The site on this target, a (S)-ureidoglycine aminohydrolase cupin domain-containing protein from Micrococcaceae, poses a mixed chemical problem. An exposed strand offers backbone hydrogen bonds, but the side chains along and around it range from acids and small polar groups to methionines and histidines. A binder has to pair with the strand while suiting these varied neighbours.

Target sequence: MNTSTAPDPAPVRHRQRRTINTARIVLEHDPVPPGHVPGEPSSAAKRLGEIFGVEIGLWEMSQGAMSDVEAEELFVVLSGSATVQVHATNGFEAAELRLMPGTVCHLSEGMHTTWTLHEPLRKMYLVSAD

Starting minibinder, 78 residues: EETEEERRARERRRLKIFLRKFRSSLEVLRQRPAVPGIIYRQRYRQGGKLEQIIGGNLADHMRLVEEEIEEVKALLRQ

The predicted pose of the binder on its target:
């Protein structure tokens, strides 16, 4: 199946990007939560685009730990490493997920997780563009 | 093609689902010991947008989630 179907560019909508080199994107972080003192965990996000009702973007977080209640999401790790503990609750089985560059992961809505980022981690996320 | 009444019914169903999820999240959080130096996040959809609640510690996070629960309850009463 041919997946390369791009719309024609229009003069009014000048300069649609056809390629994005994520390795060259520098993200400016904000404290997490907002207003945290310097040296606390920080994160950044940048929307890259949307297709098929799916938003893709970058998310990055500094070294640290986070307890999370997940939304439905797929992602691929671009850099960094982390361990994600999935807790046995809400019908999910406990699991330990090891994240490293190239890992593709599916998180289900309602999972309770604890992320331990062993180093700053960047992922490309895919979520409903609703 | 979706009527206004159908849209309202769909939104009410979404709000009820979110309310159940937030209450479930609080119950789990109440059973877990606080972990110093860790942040807490709850992601959810509201009005078709993906939102998040982030607390810098367990107590602050639970308070923020409780506030969102009250807001959703108020929306359901409309």
């Amino acid at each position: 199946m041919n997946t390369s179907t791009a719309p024609d560019p229009a003069p009014v909508r000048h300069r649609q990007r056809r390629t994005i080199n994520t390795a060259r994107i520098v993200l400016e972080h904000d404290p997490v939560p907002p207003g945290h003192v310097p040296g606390e965990p920080s994160s950044a996000a940048k929307r890259l685009g949307e297709i098929f009702g799916v938003e893709i973007g970058l998310w990055e977080m500094s070294q640290g730990a986070m307890s999370d209640v997940e939304a439905e999401e797929l992602f691929v790790v671009l850099s960094g490493s982390a361990t994600v503990q999935v807790h046995a609750t809400n019908g999910f089985e406990a699991a330990e997920l090891r994240l490293m560059p190239g890992t593709v992961c599916h998180l289900s809505e309602g999972m309770h997780t604890t992320w331990t980022l062993h180093e700053p981690l960047r992922k490309m996320y895919l979520v409903s563009a609703d | 093609e979706e009527t206004e009444e159908e849209r309202r019914a769909r939104e009410r169903r979404r709000l009820k689902i979110f309310l159940r999820k937030f209450r479930s999240s609080l119950e789990v959080l109440r059973q877990r010991p606080a972990v110093p130096g860790i942040i807490y996040r709850q992601r959810y959809r509201q009005g078709g947008k993906l939102e998040q609640i982030i607390g810098g510690n367990l107590a602050d996070h639970m308070r923020l989630v409780e506030e969102e629960i009250e807001e959703v309850k108020a929306l359901l009463r409309q």

In the starting design, the binder's first strand pairs with target A65, S67 and V69. Its first helix lies against target T89, N90, E109 and H112, and its second strand reaches the target loop at P33. All structures and effects on binding here are computed, so they are plausible estimates rather than measurements. Each variant is made from, and compared with, the best design at that point, called the parent.

## Variant 1: V28F

V28, on the binder's first helix, rests against target T89 and H112. With phenylalanine there, the design ranks far better and becomes the parent. The ring keeps both partners and also reaches target H87, probably covering a patch that valine is too short to span. Elsewhere, binder L50 meets target A71, while binder K21 and R32 lose their packing against target E109 and H87, respectively.

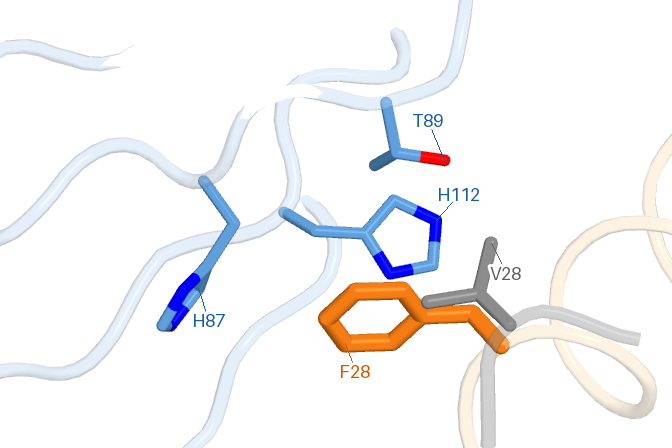
V28F beside target H87, T89 and H112, with the old side chain in gray, the new one in orange and target residues in blue. In every panel, a dashed line is a polar contact in that particular model; only those that persist from model to model count as bonds in the text.

## Variant 2: S25F+Q42K

Binder S25, in the first helix, grazes target V69 and H112, and Q42, in the first strand, sits against the same valine. The pair is predicted to destabilize the complex greatly and is dropped. The binder can no longer be placed reliably, so there are no new contacts to interpret. A bulky ring or a new charge may be hard to fit near target V69, but neither edit is tested alone.

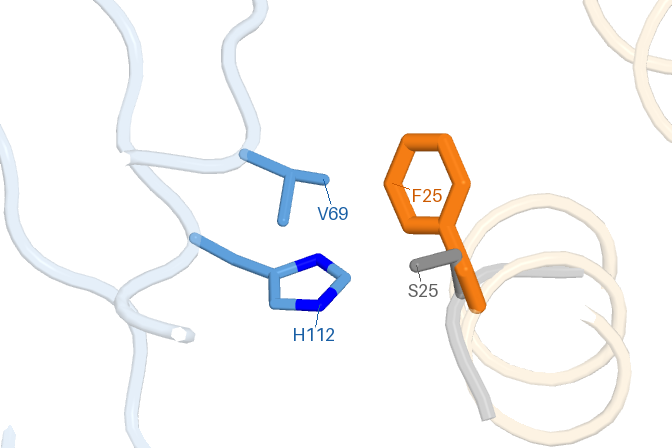
S25F near target V69 and H112, with the variant laid onto the parent's pose.

## Variant 3: I38M

I38, in the loop before the binder's first strand, touches target A65, M66 and S67. Methionine comes out ahead in the prediction and is carried forward. It has the same partners, while binder I39 gains contact with target M61 and binder N57 hydrogen-bonds to the backbone of target G35. A longer, unbranched side chain may let the adjoining strand settle more comfortably.

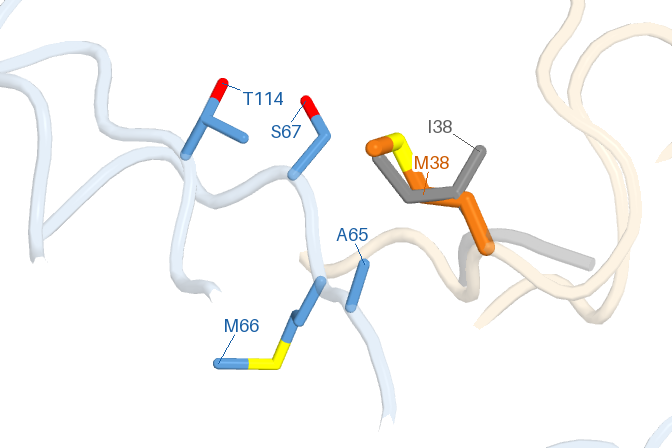
I38M with target A65, M66, S67 and T114.

## Variant 4: R41F

Binder R41, midway along the first strand, pairs through its backbone with target S67 and V69. Its side chain lies against target M66 and forms a salt bridge with D68, though the target's positive K123 is close. This variant ranks worse, and the parent stays. Phenylalanine preserves the backbone pairing and reaches target V32, but loses the salt bridge, and binder I39 trades target M61 and M66 for V32. Extra nonpolar contact apparently does not repay leaving the acid without its partner.

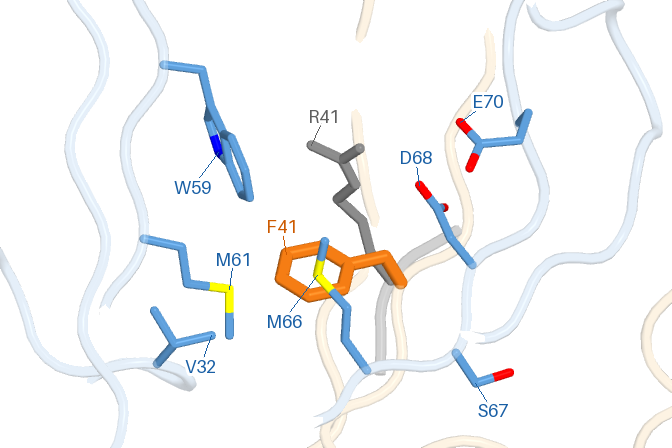
R41F among target V32, W59, M61, M66, S67, D68 and E70.

## Variant 5: G55A

G55, in the binder's second strand, only brushes target P33. The ranking is essentially unchanged with alanine, so the edit is not kept. A55 makes faint contact with target V32 and P33, and binder S24 loses its hydrogen bond to target N90. There seems to be room for a methyl group, but little for it to gain.

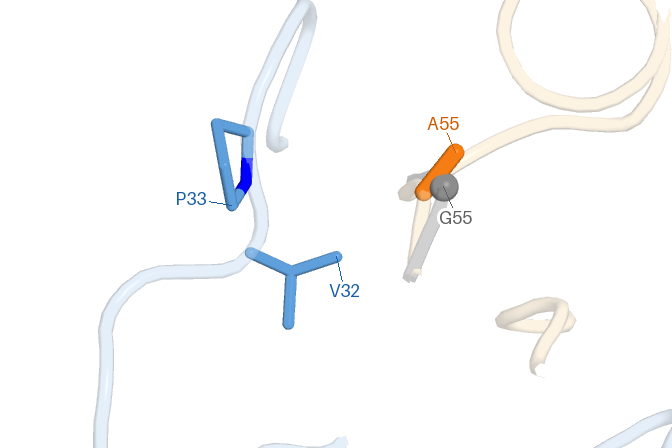
G55A next to target V32 and P33.

## Variant 6: D60A

On the binder's second helix, D60 lies at the fringe of target P34 and G35. Alanine comes out level with the parent, which is retained. Both A60 and binder L64 now lean on target P34, while binder I39 loses target M61. These shifts may offset one another, and the acid appears dispensable.

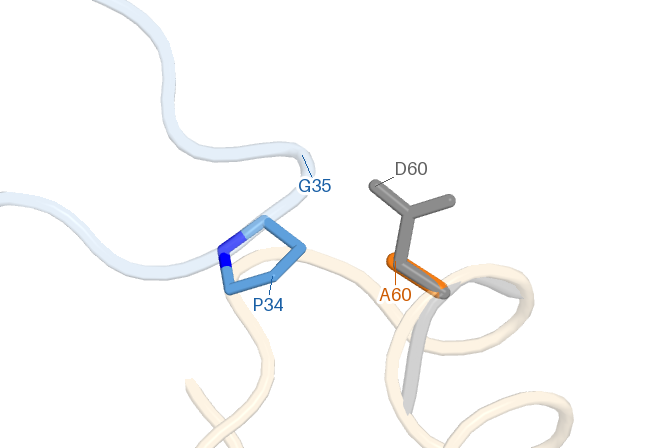
D60A beside target P34 and G35.

## Variant 7: Y40L

Y40, in the binder's first strand, lies over target S67. Leucine is predicted to impair binding severely, so tyrosine stays. L40 keeps only a glancing contact with the serine. That change hardly explains so large a penalty; the ring may also support the binder's own fold or help hold the strand in shape.

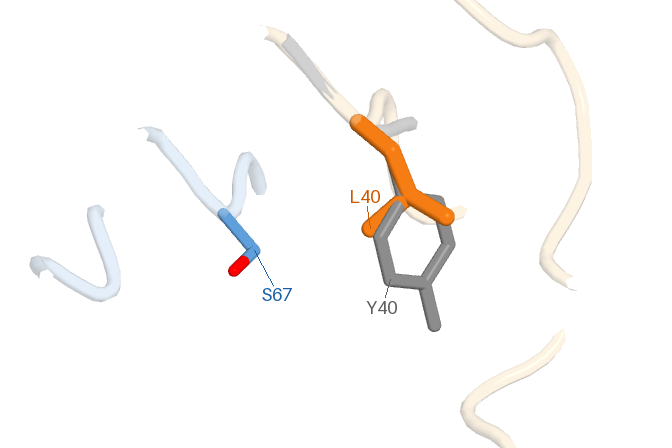
Y40L with target S67.

## Variant 8: F28W

Binder F28 covers target H87, T89 and H112. Tryptophan ranks about the same and is not adopted. It touches the same residues, while binder S24 loses its bond to target N90 and binder I39 its contact with target M61. The patch seems to accept either aromatic side chain, with no reward for going larger than phenylalanine.

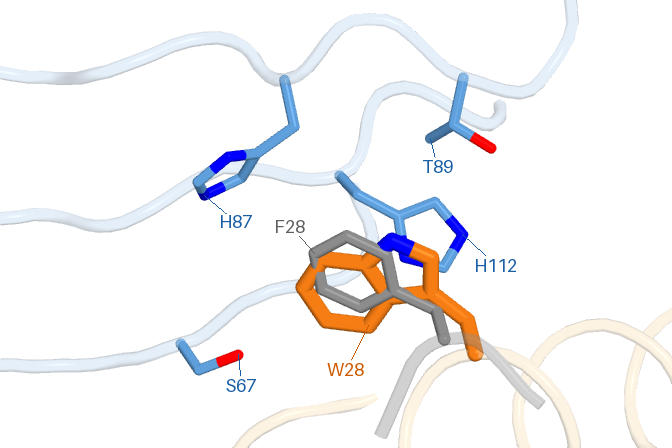
F28W against target S67, H87, T89 and H112.

## Variant 9: G48N+G55Y

Binder G48, in the loop between the strands, skims target A129 and D130, as G55 does target P33. Together the edits fall far behind in the prediction and are discarded. N48 settles against target D130, Y55 finds no lasting partner, and binder N57 loses its bond to target G35. The turn may need glycine's backbone freedom, or position 55 may fit alanine but not a large ring; this variant cannot distinguish the two.

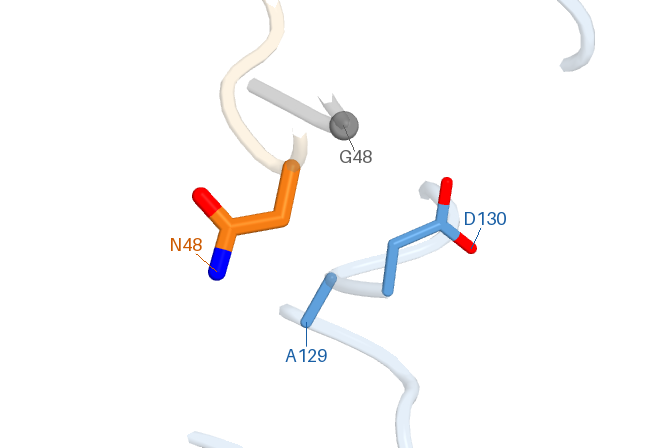
G48N near target A129 and D130.

## Variant 10: K21L+G55A

K21, on the binder's first helix, forms a salt bridge with target E109, and binder G55 is in slight contact with target P33. Predicted binding hardly moves, and the parent stands. L21 grazes target E109 and G110, and A55 grazes V32 and P33. Binder I39 and I54 gain target V32, and binder G56 pairs with the backbone of target P33, but the bond from binder N57 to target G35 goes. Since G55A alone is also neutral, the lysine's salt bridge probably adds little.

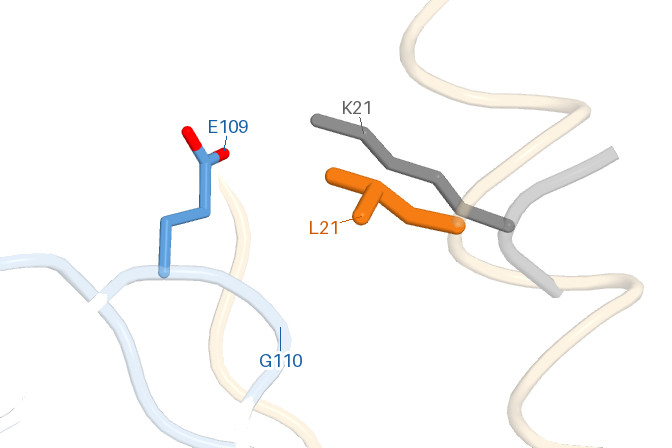
K21L beside target E109 and G110.

## Variant 11: R41Y

This edit replaces the binder arginine that lies along target M66 and pairs its charge with D68. The result ranks far worse, and arginine remains. Tyrosine keeps the backbone pairing, touches target M61, M66 and D68, and hydrogen-bonds to target S43. As with phenylalanine, a large ring beside an acid stripped of its salt bridge is a likely cost. The contacts do not explain why tyrosine suffers more.

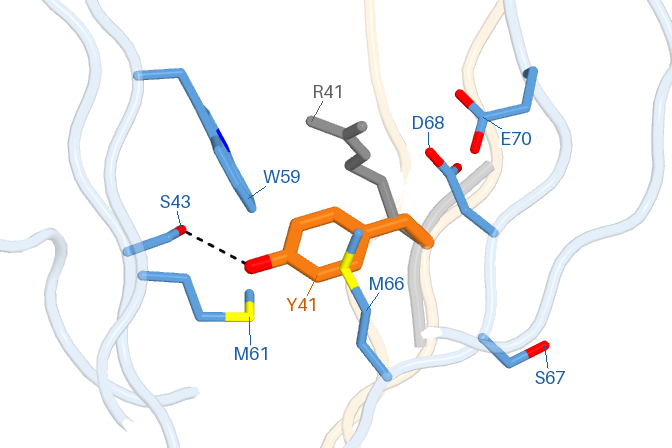
R41Y among target S43, W59, M61, M66, S67, D68 and E70.

## Variant 12: M38V

The binder's loop residue M38 spans target A65, M66 and S67. Valine is predicted to destabilize the complex and is not kept. It holds on to target A65 and M66 but no longer reaches S67. Both valine and isoleucine trail methionine, suggesting that this position favors reach and flexibility over branching close to the backbone.

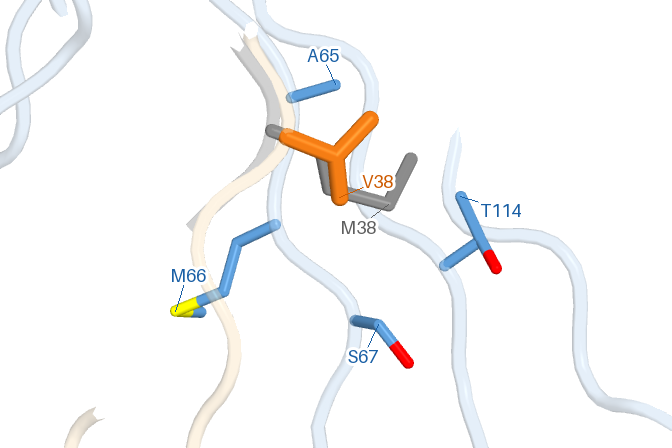
M38V with target A65, M66, S67 and T114.

## Variant 13: F18N+K21L

Both edits lie on the binder's first helix, where F18 has no persistent target contact and K21 forms its salt bridge with target E109. The pair is predicted to improve binding and gives the new parent. N18 also stays clear of the target, L21 rests against E109, and binder R14 takes over the salt bridge. Binder S24 switches its hydrogen bond from target N90 to H112, and binder N57 releases target G35. K21L brings no gain alongside G55A, so the benefit may come from F18N or from the combination, perhaps through a small shift of the helix.

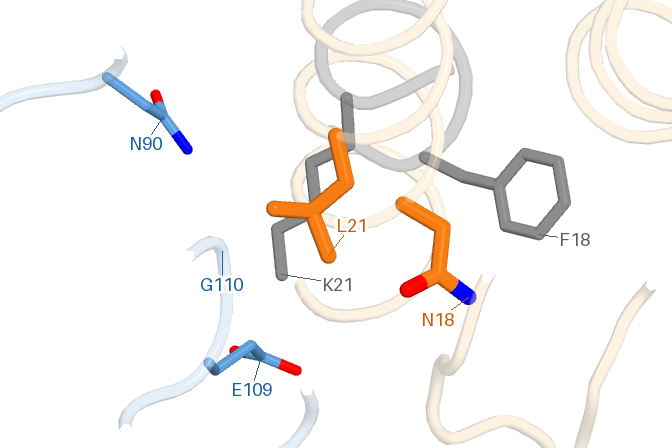
F18N+K21L with target N90, E109 and G110.

## Variant 14: R32N

R32, in the loop after the binder's first helix, has only marginal contact with target H87. Asparagine comes out behind in the prediction, leaving the parent in place. N32 has no stable target partner. Binder M38 exchanges target A65 and M66 for P41, binder P36 meets target T114, and binder S24 returns from target H112 to N90. The arginine may matter mainly by positioning the loop that carries M38.

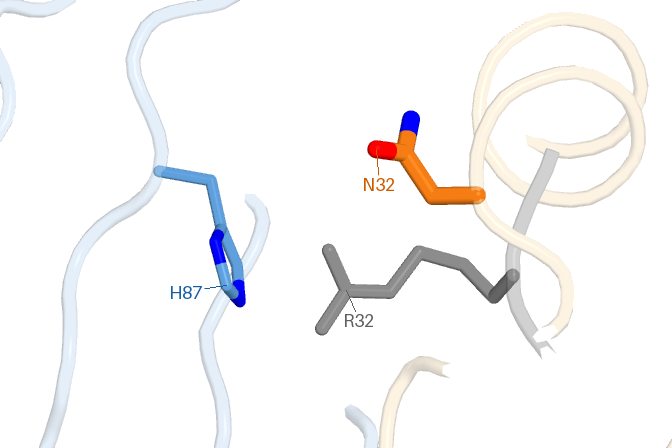
R32N near target H87.

## Variant 15: R45N+N57W

Binder R45, late in the first strand, lies against target S128 and hydrogen-bonds to the backbone of S128 and D130. Binder N57, in a loop, just reaches target G35. This variant ranks far worse and is set aside. No dependable binding arrangement emerges. Asparagine may be too short to replace arginine's bonds, or tryptophan may crowd the loop, and either could account for the result.

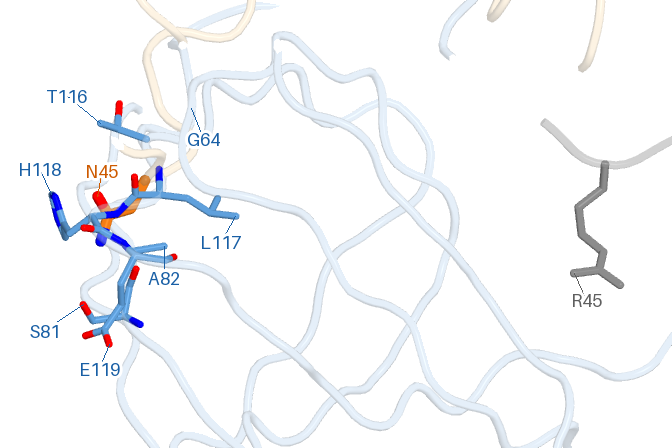
R45N with the variant laid onto the parent's pose, showing target G64, S81, A82, T116, L117, H118 and E119.

## Variant 16: I54M

I54, on the binder's second strand, lightly touches target V32 and P33. Methionine makes no appreciable difference to the ranking and is not carried forward. It sits more fully against target P33, which suggests that a little extra contact with this loop is worth little.

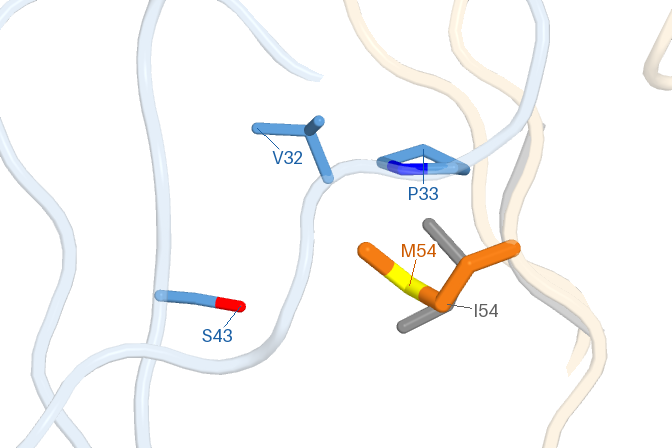
I54M beside target V32, P33 and S43.

## Variant 17: Q42F+D60P

Binder Q42 rests on target V69, while binder D60 skirts target P34 and G35. The combination is predicted to impair binding sharply, and the parent is kept. The binder's placement is too uncertain to assign contacts. Proline could disturb the second helix, and phenylalanine could crowd the paired strands. Both variants that alter Q42 fare badly, but each carries another edit.

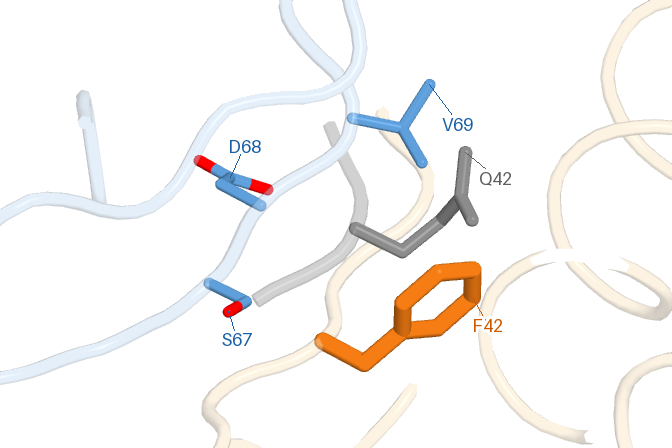
Q42F with target S67, D68 and V69.

## Variant 18: L21M

Binder L21 lies against target E109. Methionine ranks on a par with it, so leucine stays. M21 keeps that contact, although binder S24 loses its hydrogen bond to target H112. The position appears tolerant of either nonpolar shape.

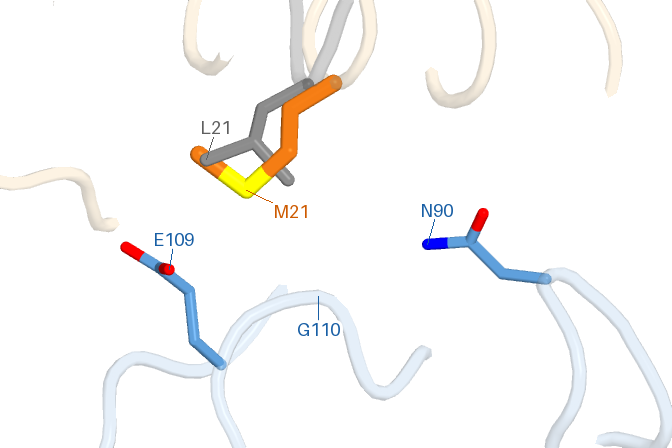
L21M near target N90, E109 and G110.

## Variant 19: R41H+L50I

Binder R41 contacts target M66 and forms the salt bridge with D68, and L50, in the binder's second strand, touches target V127. The prediction is roughly a tie, and neither edit is adopted. H41 retains the strand pairing and hydrogen-bonds to target D68 through both side chain and backbone. I50 adds target A71 to V127, while binder S24 loses its bond to target H112. Histidine may satisfy the acid in a way that phenylalanine and tyrosine do not, though compensation by L50I cannot be excluded.

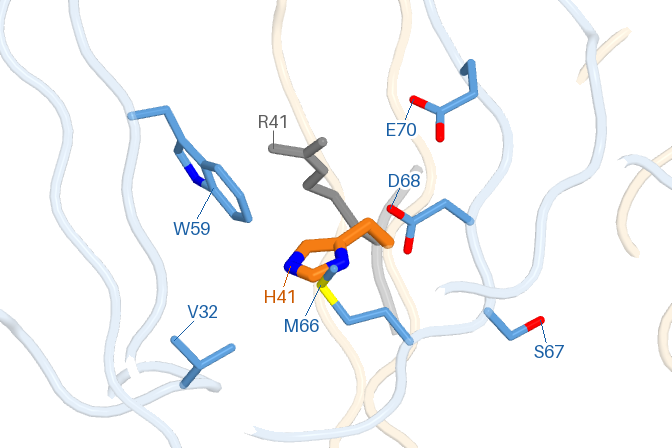
R41H among target V32, W59, M66, S67, D68 and E70.

## The resulting design and what the target favors

The best design overall is variant 13, which carries F18N+K21L+V28F+I38M. It ranks far better than the start, and its interface is predicted with confidence.

Final sequence: EETEEERRARERRRLKINLRLFRSSLEFLRQRPAVPGMIYRQRYRQGGKLEQIIGGNLADHMRLVEEEIEEVKALLRQ

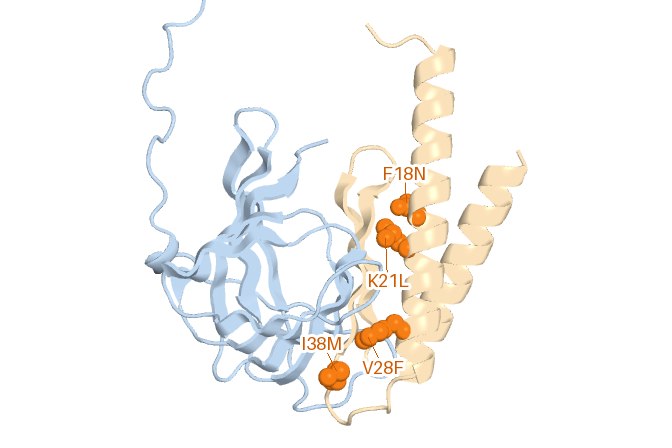
The whole final complex, with the target in pale blue, the binder in pale orange and the side chains that differ from the start as orange spheres.

The predictions favor a binder built around strand pairing, with binder I39, R41 and R43 bonded to the backbone of target A65, S67 and V69. Position 41 does best with a polar partner for target D68: arginine, or possibly histidine. Binder R43 forms salt bridges with target E70 and E73, although no variant tests it. Tyrosine is strongly preferred to leucine at binder position 40, and Q42 and R45 are prudent to keep, on the weaker evidence of paired edits.

Around that strand, the predictions favor an aromatic ring at binder position 28 over target H87, T89 and H112, a flexible methionine at 38, and arginine over asparagine at 32. Binder N18 and L21 are favored as a pair. Modest edits at binder positions 54, 55 and 60, facing the target loop from V32 to G35, change little.

The choices to avoid in the binder are phenylalanine or tyrosine at 41, valine at 28, and valine or isoleucine at 38. S25F+Q42K, G48N+G55Y, R45N+N57W and Q42F+D60P are also strongly disfavored. Each of these pairs introduces a large ring, and although none isolates its effect, the predictions support added aromatic bulk only at position 28.